Researcher: An arginine set between two prolines marks this site on methionine--tRNA ligase from the Microgenomates group. The binder is an antibody Fv.

The target sequence is: MKKDPITFDQFTALDIRVGYIVDCQRVEGSEKLLLSTVDLGADYGTVTILSGIGPWFGPADLKGKKTAFLANLAPRPMMGHISQGMMLLVDAEDDTGKPLIMDLPSDSIPGQILR

The starting design is: VH: QVQLPESGPRLVKPSETLSLTCSVSGESSIYIFFEDTWIRQHPGKGLEWIGNIDDEGVTNYSPSLKTRLTISIDTSKNQFYLRLNSATAADTAVYYCARHPVNFFKPNSDGTEKEVWGQGTTVTVSS VL: DIVMTQSPLSLPVTPGEPASISCRSSQSLVYSKGYSFLDWYLQKPGQSPQLLIYLSSFRASGVPDRFSGSGSGTYFTLKISRVEAEDVGVYYCMQTIQPPYTFGQGTKVEIK

Computed backbone of the complex, before any changes:
């Protein structure tokens, strides 16, 4: 479904940046959630981000990856964890529902801005 | 539109089981994580948290009620349940259910992460 | 149990004026990453409660920006920059750091 137009000011309010996944673990008691420790550059530092991709990915699939994150999403608590952003994923169209993790150029650096 | 009607008997005799169902209309997805909560409000009093359950069945219970309390979920029916055994007059209250959905996978533009409450149902425990 | 104490318990207001409600906890509500696990709810007359503020200062989805929360540790404040008639009801703070999650006594806000 096509979304309504936004203004340029609405777009520039988003802090989308390169993040490096320093560590990843499954959330205890959850088959859906992975908890990533993500380096978002010097100003944000290292944050924790929950992603509902556990059914398709394990921690080893994520650790060491550089991909895109929305950094300035308001924090979201869930059952004792706090997500400090959101990993940006390519949504799958097939029946499996498996998302795709974006690969970024190898010379990208944590904290670099996407725009 | 998400709706959370509570259902169950309005009158419960002492020592019987207070049993309520919260029915959720709306989306259900492995992409959506949620916490479902039961809260009650005694006559003329404030709010009291009873317990919660997440979409994977993990529960937390109020310690004062824990020995009598079961919260459960049936995700295939989009329902979650409250059972409180050995009811007493002290359990007379308005009972609310609520769902707090969170999308840890892909954003939704239309308030998918908004906490939604049922209308509340009055349960009276008396002979 | 963590005791939550609200002040005032009754708050008559004039539309257009600011309002402020305080909440004090018997224990620190600071946990992971320095966040305070303190929520604010509004129960309008005849309605179910609705979440206004979570983690002390973050507005829930759809909540007008005239509502703001602040504070950390054991002392918290909810402010309404300009009260509107639809803001009447009972306001509750609630801690979510440990079960049982507990509410304050409520602050009844009403038009004078």
């Amino acid at each position: 479904m096509k979304k309504d137009p936004i203004t340029f000011d609405q777009f520039t309010a988003l802090d989308i940046r390169v993040g490096y996944i320093v560590d990843c673990q499954r959330v205890e008691g959850s088959e859906k959630l992975l908890l990533s420790t993500v380096d978002l550059g010097a100003d944000y530092g290292t944050v924790t981000i929950l992603s509902g991709i556990g059914p398709w990915f394990g921690p080893a699939d994520l650790k060491g990856k550089k991909t895109a994150f929305l950094a300035n999403l308001a924090p979201r608590p869930m059952m004792g964890h706090i997500s400090q952003g959101m990993m940006l994923l390519v949504d799958a169209e097939d029946d499996t529902g498996k998302p795709l993790i974006m690969d970024l150029p190898s010379d990208s650096i944590p904290g670099q801005i996407l725009r | 539109q998400v709706q959370l009607p509570e259902s169950g008997p309005r009158l419960v005799k002492p020592s019987e089981t207070l049993s309520l169902t919260c029915s959720v209309s709306g989306e259900s997805s492995i992409y959506i994580f949620f916490e479902d909560t039961w809260i009650r409000q005694h006559p003329g009093k404030g709010l009291e948290w009873i317990g919660n359950i997440d979409d994977e069945g993990v529960t937390n219970y109020s310690p004062s009620l824990k020995t009598r309390l079961t919260i459960s979920i049936d995700t295939s029916k989009n329902q979650f349940y409250l059972r409180l055994n050995s009811a007493t007059a002290a359990d007379t209250a308005v009972y609310y259910c609520a769902r707090h959905p969170v999308n840890f996978f892909k954003p939704n533009s239309d308030g998918t992460e908004k906490e939604v409450w049922g209308q509340g149902t009055t349960v009276t425990v008396s002979s | 149990d963590i005791v939550m104490t609200q002040s005032p318990l009754s708050l008559p207001v004039t539309p257009g004026e600011p309002a402020s409600i305080s909440c004090r906890s018997s224990q620190s509500l600071v946990y992971s990453k320095g966040y305070s696990f303190l929520d604010w709810y509004l129960q309008k007359p005849g309605q179910s409660p609705q979440l206004l503020i979570y983690l002390s200062s973050f507005r829930a989805s759809g909540v007008p920006d005239r509502f703001s929360g602040s504070g950390s540790g054991t002392y918290f404040t909810l402010k309404i920059s300009r009260v509107e008639a639809e803001d009447v009801g009972v306001y509750y703070c609630m801690q979510t750091i440990q079960p049982p999650y507990t509410f304050g006594q409520g602050t009844k806000v009403e038009i004078k």

Modeller: All structures and outcomes here are computed, not measured. Numbering is sequential along each chain. Binder residues are labelled heavy or light, and all others are the target's.

Researcher: If we swap in heavy p.Ile32Pro/p.Glu113Ala, does the binder hold on any differently?

Modeller: Yes, its predicted hold is far weaker. Heavy Glu113 lies against Arg76 and forms a salt bridge with it, while alanine does neither. Heavy Pro32 gains a backbone hydrogen bond to the target's Lys32. Uncovering Arg76 is a plausible cost, but this trial cannot separate the two substitutions.

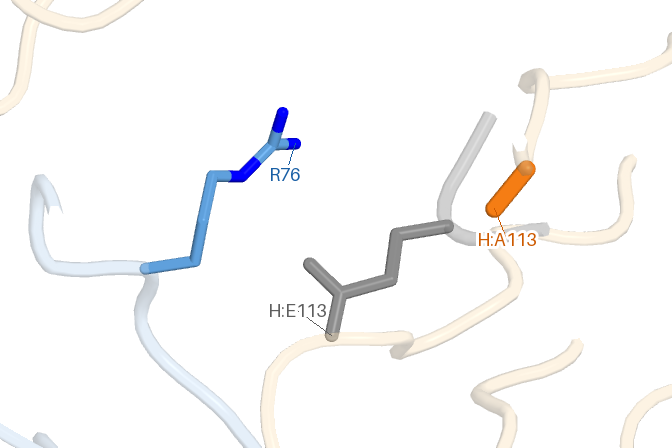
Heavy p.Glu113Ala beside Arg76, with the old side chain gray, the new one orange and the target blue. The close-ups each come from a single predicted structure, whose polar contacts are dashed; the discussion ignores those that don't recur across predictions.

Researcher: Does heavy p.Glu113Asp show enhanced affinity over the starting design?

Modeller: No, predicted affinity is diminished. Aspartate keeps the salt bridge but, being one carbon shorter, no longer rests against Arg76. Heavy Val102 loses that arginine too. Charge alone seems insufficient here.

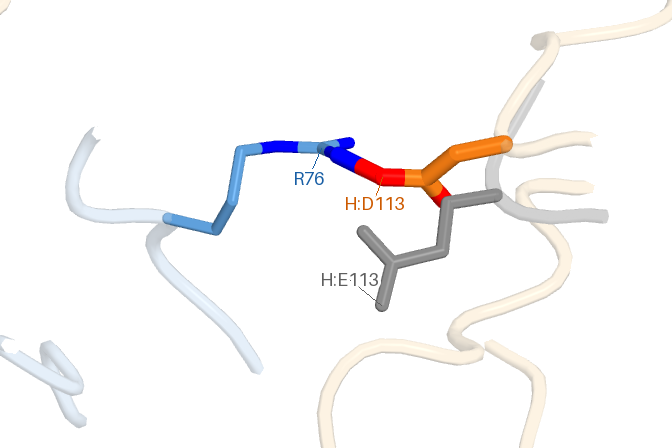
Heavy p.Glu113Asp beside the target's Arg76.

Researcher: What is the expected effect of light p.Lys33Asn?

Modeller: It is expected to diminish binding. The lysine only grazes Thr46, Val47, Thr48 and Gln84, and asparagine only grazes Pro75, which explains little. The cost may be indirect, since heavy Asn103 loses its backbone hydrogen bond to Arg76.

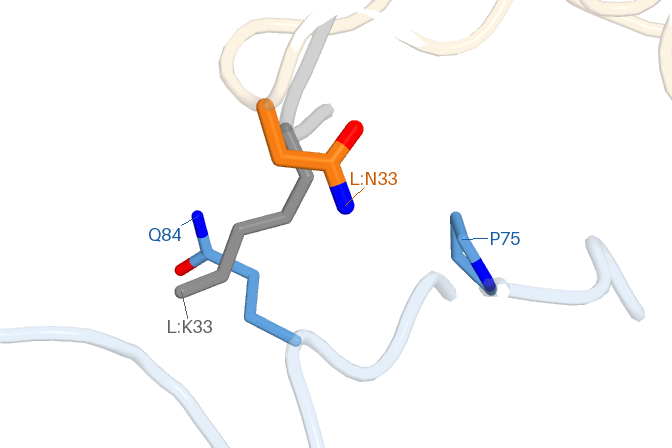
Light p.Lys33Asn near Pro75 and Gln84, with the old binder laid onto the new pose.

Researcher: Should light p.Phe58Ile be avoided?

Modeller: Yes, predicted binding drops. The phenylalanine rests on Pro75, whereas isoleucine just brushes Ala74. Aromatic faces pair well with proline rings, and a branched side chain probably cannot supply that fit.

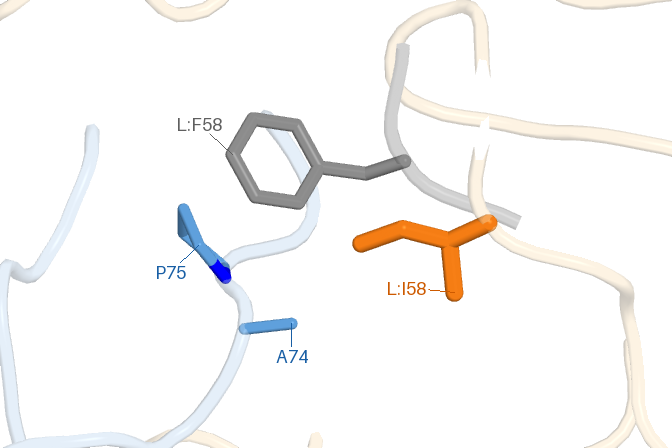
Light p.Phe58Ile beside Ala74 and Pro75.

Researcher: With heavy p.Phe104Ser/light p.Ser32Glu, does the binder's hold change?

Modeller: Yes, it is predicted to loosen. Heavy Phe104, in CDR-H3, sits among Leu33, Leu50, Ser51, Arg76, Met78 and Ser83, with a backbone hydrogen bond to Gly52. Serine keeps only a faint touch on Gly52. Light Glu32 adds packing and a hydrogen bond with His81, but emptying a largely hydrophobic pocket probably outweighs that.

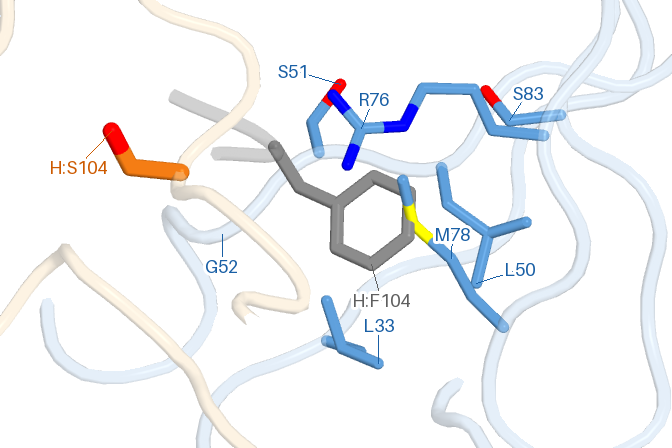
Heavy p.Phe104Ser among Leu33, Leu50, Ser51, Gly52, Arg76, Met78 and Ser83.

Researcher: Does light p.Tyr35Trp enhance affinity?

Modeller: No, modelled affinity is greatly diminished. The tyrosine lies against Pro75 and Ile82 and hydrogen-bonds to Gln84. Tryptophan settles on Ala74 and Pro75 instead, the binder shifts, and heavy Asn103 and heavy Phe104 lose contacts with Arg76. The double ring appears too bulky for this spot.

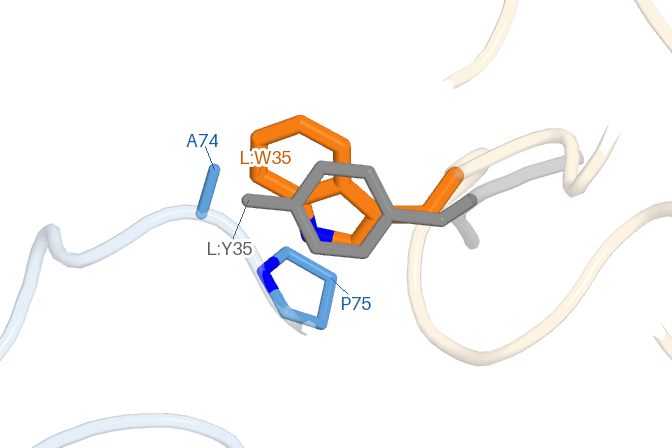
Light p.Tyr35Trp near Ala74 and Pro75, with the old binder laid onto the new pose.

Researcher: What should I expect from heavy p.Ser29Gln/p.Phe104Met?

Modeller: Weaker predicted binding. Neither residue at heavy position 29 makes a lasting contact. Heavy Met104 keeps only Leu50 from the pocket, and the pose moves, bringing heavy Phe105 onto Leu33, Leu50 and Ser51. A flexible hydrophobic chain seems a poor replacement for the ring, though that substitution is not isolated.

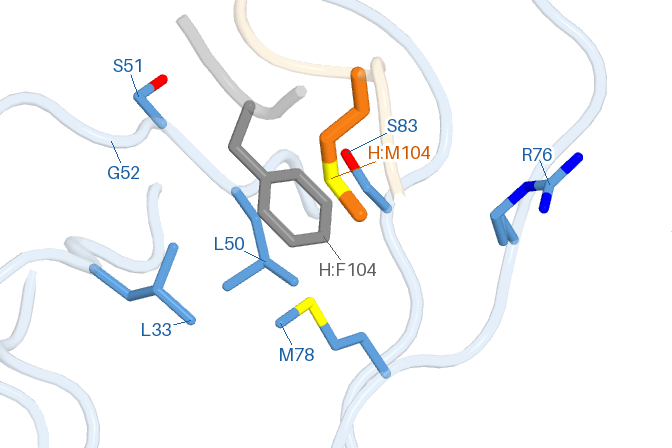
Heavy p.Phe104Met among Leu33, Leu50, Ser51, Gly52, Arg76, Met78 and Ser83.

Researcher: Is heavy p.Phe105Gln one to avoid?

Modeller: No, it boosts predicted binding and gives the best design so far. The phenylalanine contacts Ile53, Leu89 and Pro99, while glutamine merely skims Gly52, Trp56 and Leu89. These contacts do not explain the gain. Perhaps the loop sits more easily with a less bulky, polar residue.

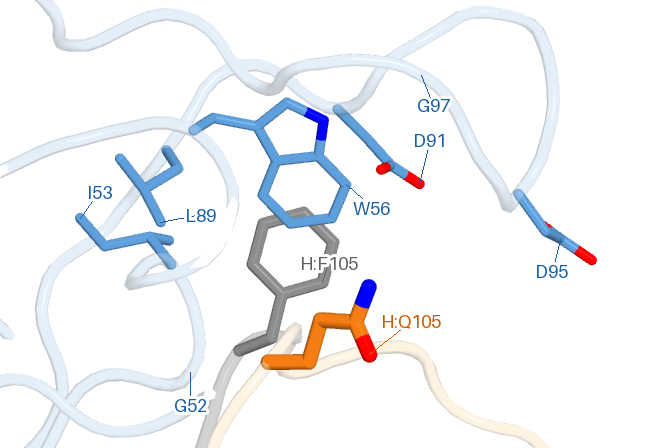
Heavy p.Phe105Gln with nearby Gly52, Ile53, Trp56 and Leu89.

Researcher: If we add heavy p.Ile32Glu/heavy p.Gln105Asn/light p.Phe37Trp to that design, does it hold on differently?

Modeller: Yes, it is predicted to hold on better, and all three carry forward. Heavy Asn105 nestles against Gly52 and hydrogen-bonds to its backbone. Light Trp37 keeps the phenylalanine's contact with Ile82 and extends over Pro77 and Gly80. Heavy Glu32 retains the backbone bond to the target's Lys32 that isoleucine makes in the preceding design. The shorter amide and broader ring are both plausible contributors, but neither is isolated.

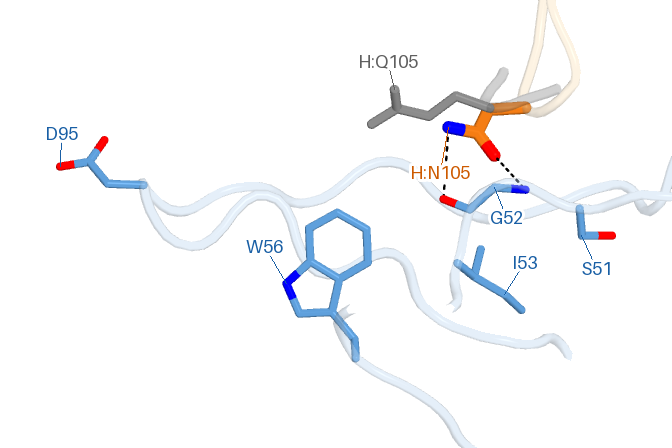
Heavy p.Gln105Asn near Ser51, Gly52, Ile53, Trp56 and Asp95.

Researcher: Does heavy p.Phe33Tyr enhance affinity over the best design so far?

Modeller: No, computed affinity is diminished. This CDR-H1 phenylalanine touches the target's Lys32, Leu33, Gly52 and Met78. Tyrosine gives up Lys32 and Gly52 for Met79, and heavy Glu35 loses its hydrogen bond to the Met79 backbone. The added hydroxyl may displace a closely fitted ring.

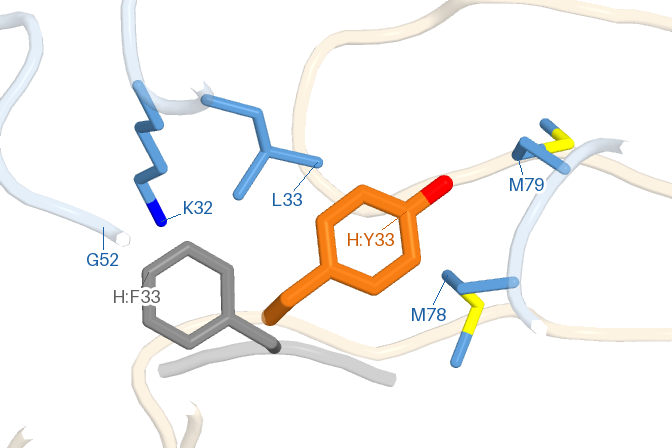
Heavy p.Phe33Tyr among the target's Lys32, Leu33, Gly52, Met78 and Met79.

Researcher: What is the expected effect of light p.Tyr35Phe/p.Tyr54Phe?

Modeller: Essentially none is expected, so the pair is not kept. Light position 35 loses its hydrogen bond to Gln84, and light position 54 loses its bond to the Pro75 backbone. Both rings keep their packing, suggesting that the hydroxyls add little.

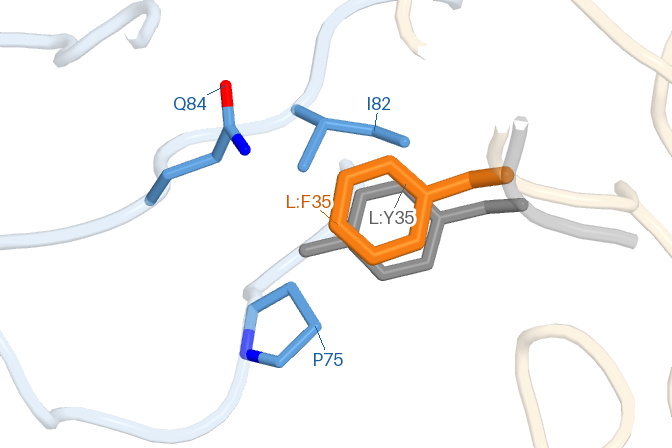
Light p.Tyr35Phe beside Pro75, Ile82 and Gln84.

Researcher: Should heavy p.Glu113Val/light p.Tyr35Phe be avoided?

Modeller: Not necessarily; it is predicted to be neutral, and is not carried forward. Light Phe35 again keeps the ring contacts. Valine gives up the salt bridge but still leans on Arg76, and heavy His100 gains a hydrogen bond to the Pro77 backbone. Given alanine and aspartate earlier, I infer that packing against this arginine matters more than pairing its charge, although the designs differ elsewhere.

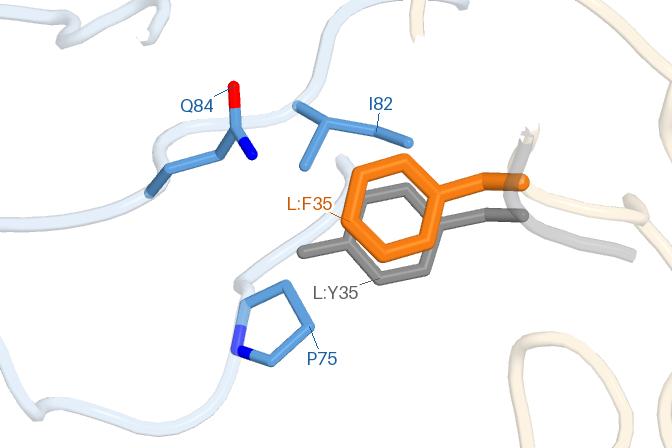
Light p.Tyr35Phe with the target's Pro75, Ile82 and Gln84.

Researcher: If we swap in heavy p.Glu32Ser, does the hold change?

Modeller: Not really; the predicted hold is about the same, and glutamate stays. Both residues bond to the target's Lys32 through their backbone, which probably explains why the side chain makes little difference.

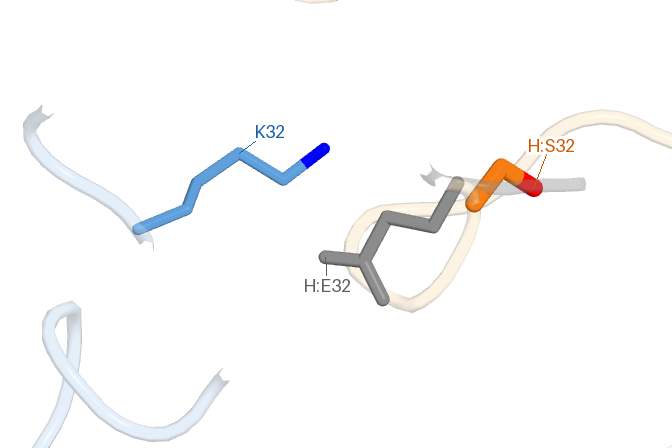
Heavy p.Glu32Ser beside the target's Lys32.

Researcher: Does light p.Tyr54Asp show enhanced affinity?

Modeller: No, predicted affinity is comparable, so tyrosine stays. At this framework position, aspartate loses the hydrogen bond to the Pro75 backbone and scarcely reaches Pro77, where the ring rests. Heavy Lys106 also loses its salt bridge with Asp91. These contacts appear dispensable.

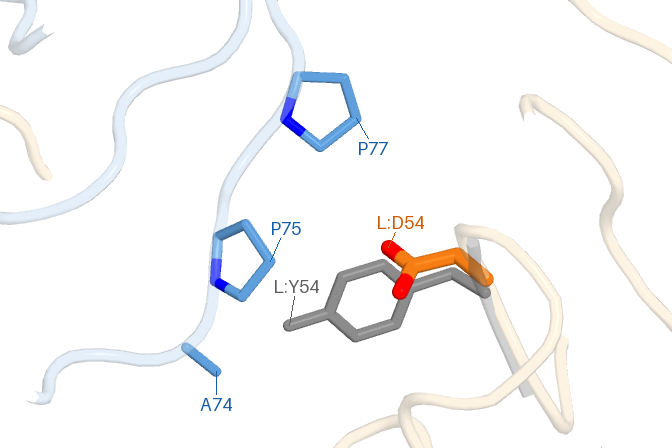
Light p.Tyr54Asp near Ala74, Pro75 and Pro77.

Researcher: In short, what should heavy p.Asn103Phe do to binding?

Modeller: It is expected to have little effect, and is not kept. Phenylalanine makes the same backbone hydrogen bond to Arg76 as asparagine, and its ring finds no target surface to cover.

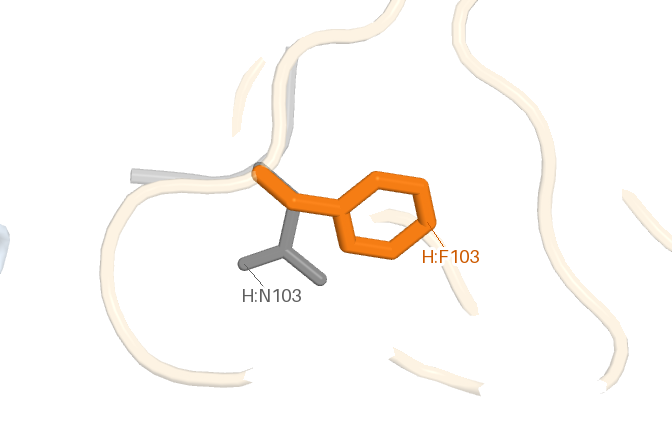
Heavy p.Asn103Phe, with no target residue close enough to be drawn.

Researcher: Should light p.Tyr31Asp/p.Tyr35Phe be avoided?

Modeller: No, predicted binding improves, and both are kept. Light position 31 trades a glancing contact with Gly80 for one with Ile82. Light Phe35 stays against Pro75, Ile82 and Gln84 without the hydrogen bond. Its earlier pairings are neutral, which points toward light Asp31 or the combination, but the contacts offer no clear reason.

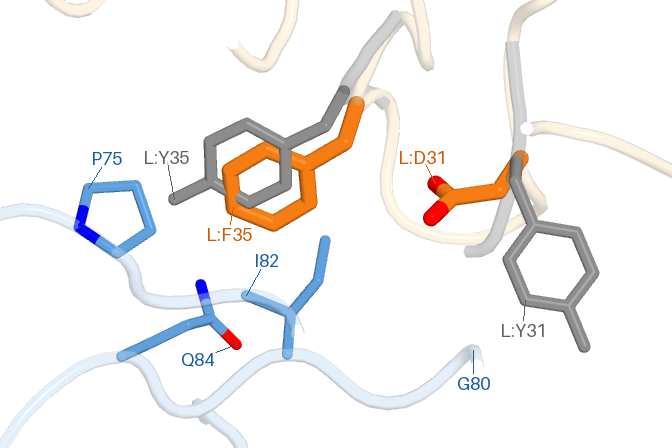
Light p.Tyr31Asp/p.Tyr35Phe near Pro75, Gly80, Ile82 and Gln84.

Researcher: Which design is best overall?

Modeller: The one carrying heavy p.Ile32Glu/p.Phe105Asn and light p.Tyr31Asp/p.Tyr35Phe/p.Phe37Trp. It is predicted to bind far better than the start, and its interface is modelled with confidence.

Its sequence is: VH: QVQLPESGPRLVKPSETLSLTCSVSGESSIYEFFEDTWIRQHPGKGLEWIGNIDDEGVTNYSPSLKTRLTISIDTSKNQFYLRLNSATAADTAVYYCARHPVNFNKPNSDGTEKEVWGQGTTVTVSS VL: DIVMTQSPLSLPVTPGEPASISCRSSQSLVDSKGFSWLDWYLQKPGQSPQLLIYLSSFRASGVPDRFSGSGSGTYFTLKISRVEAEDVGVYYCMQTIQPPYTFGQGTKVEIK

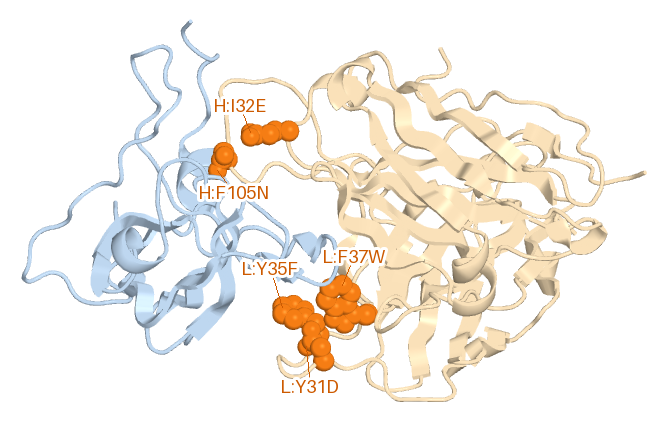
The whole final complex, with the target pale blue, the binder pale orange and the side chains that differ from the start as orange spheres.

Researcher: What does this target want from a binder?

Modeller: The predictions favor phenylalanines at heavy positions 33 and 104, against the hydrophobic patch around the target's Leu33 and Met78. They favor a polar amide at heavy position 105, near Gly52, and a side chain at heavy position 113 that lies against Arg76. Light Phe35, light Trp37 and light Phe58 supply aromatic cover for Pro75, Pro77 and Ile82, with light Asp31 alongside. Heavy Asp55 and heavy Glu56 offer acidic partners to the target's Lys32, though no trial varies them.

Heavy positions 32 and 103, which bond through the backbone, tolerate the single substitutions tried, as does light position 54. The predictions argue against tryptophan at light position 35, isoleucine at light position 58, asparagine at light position 33, tyrosine at heavy position 33 and aspartate at heavy position 113. With less certainty, because the substitutions come in pairs, they also disfavor alanine at heavy position 113 and removing the ring of heavy Phe104.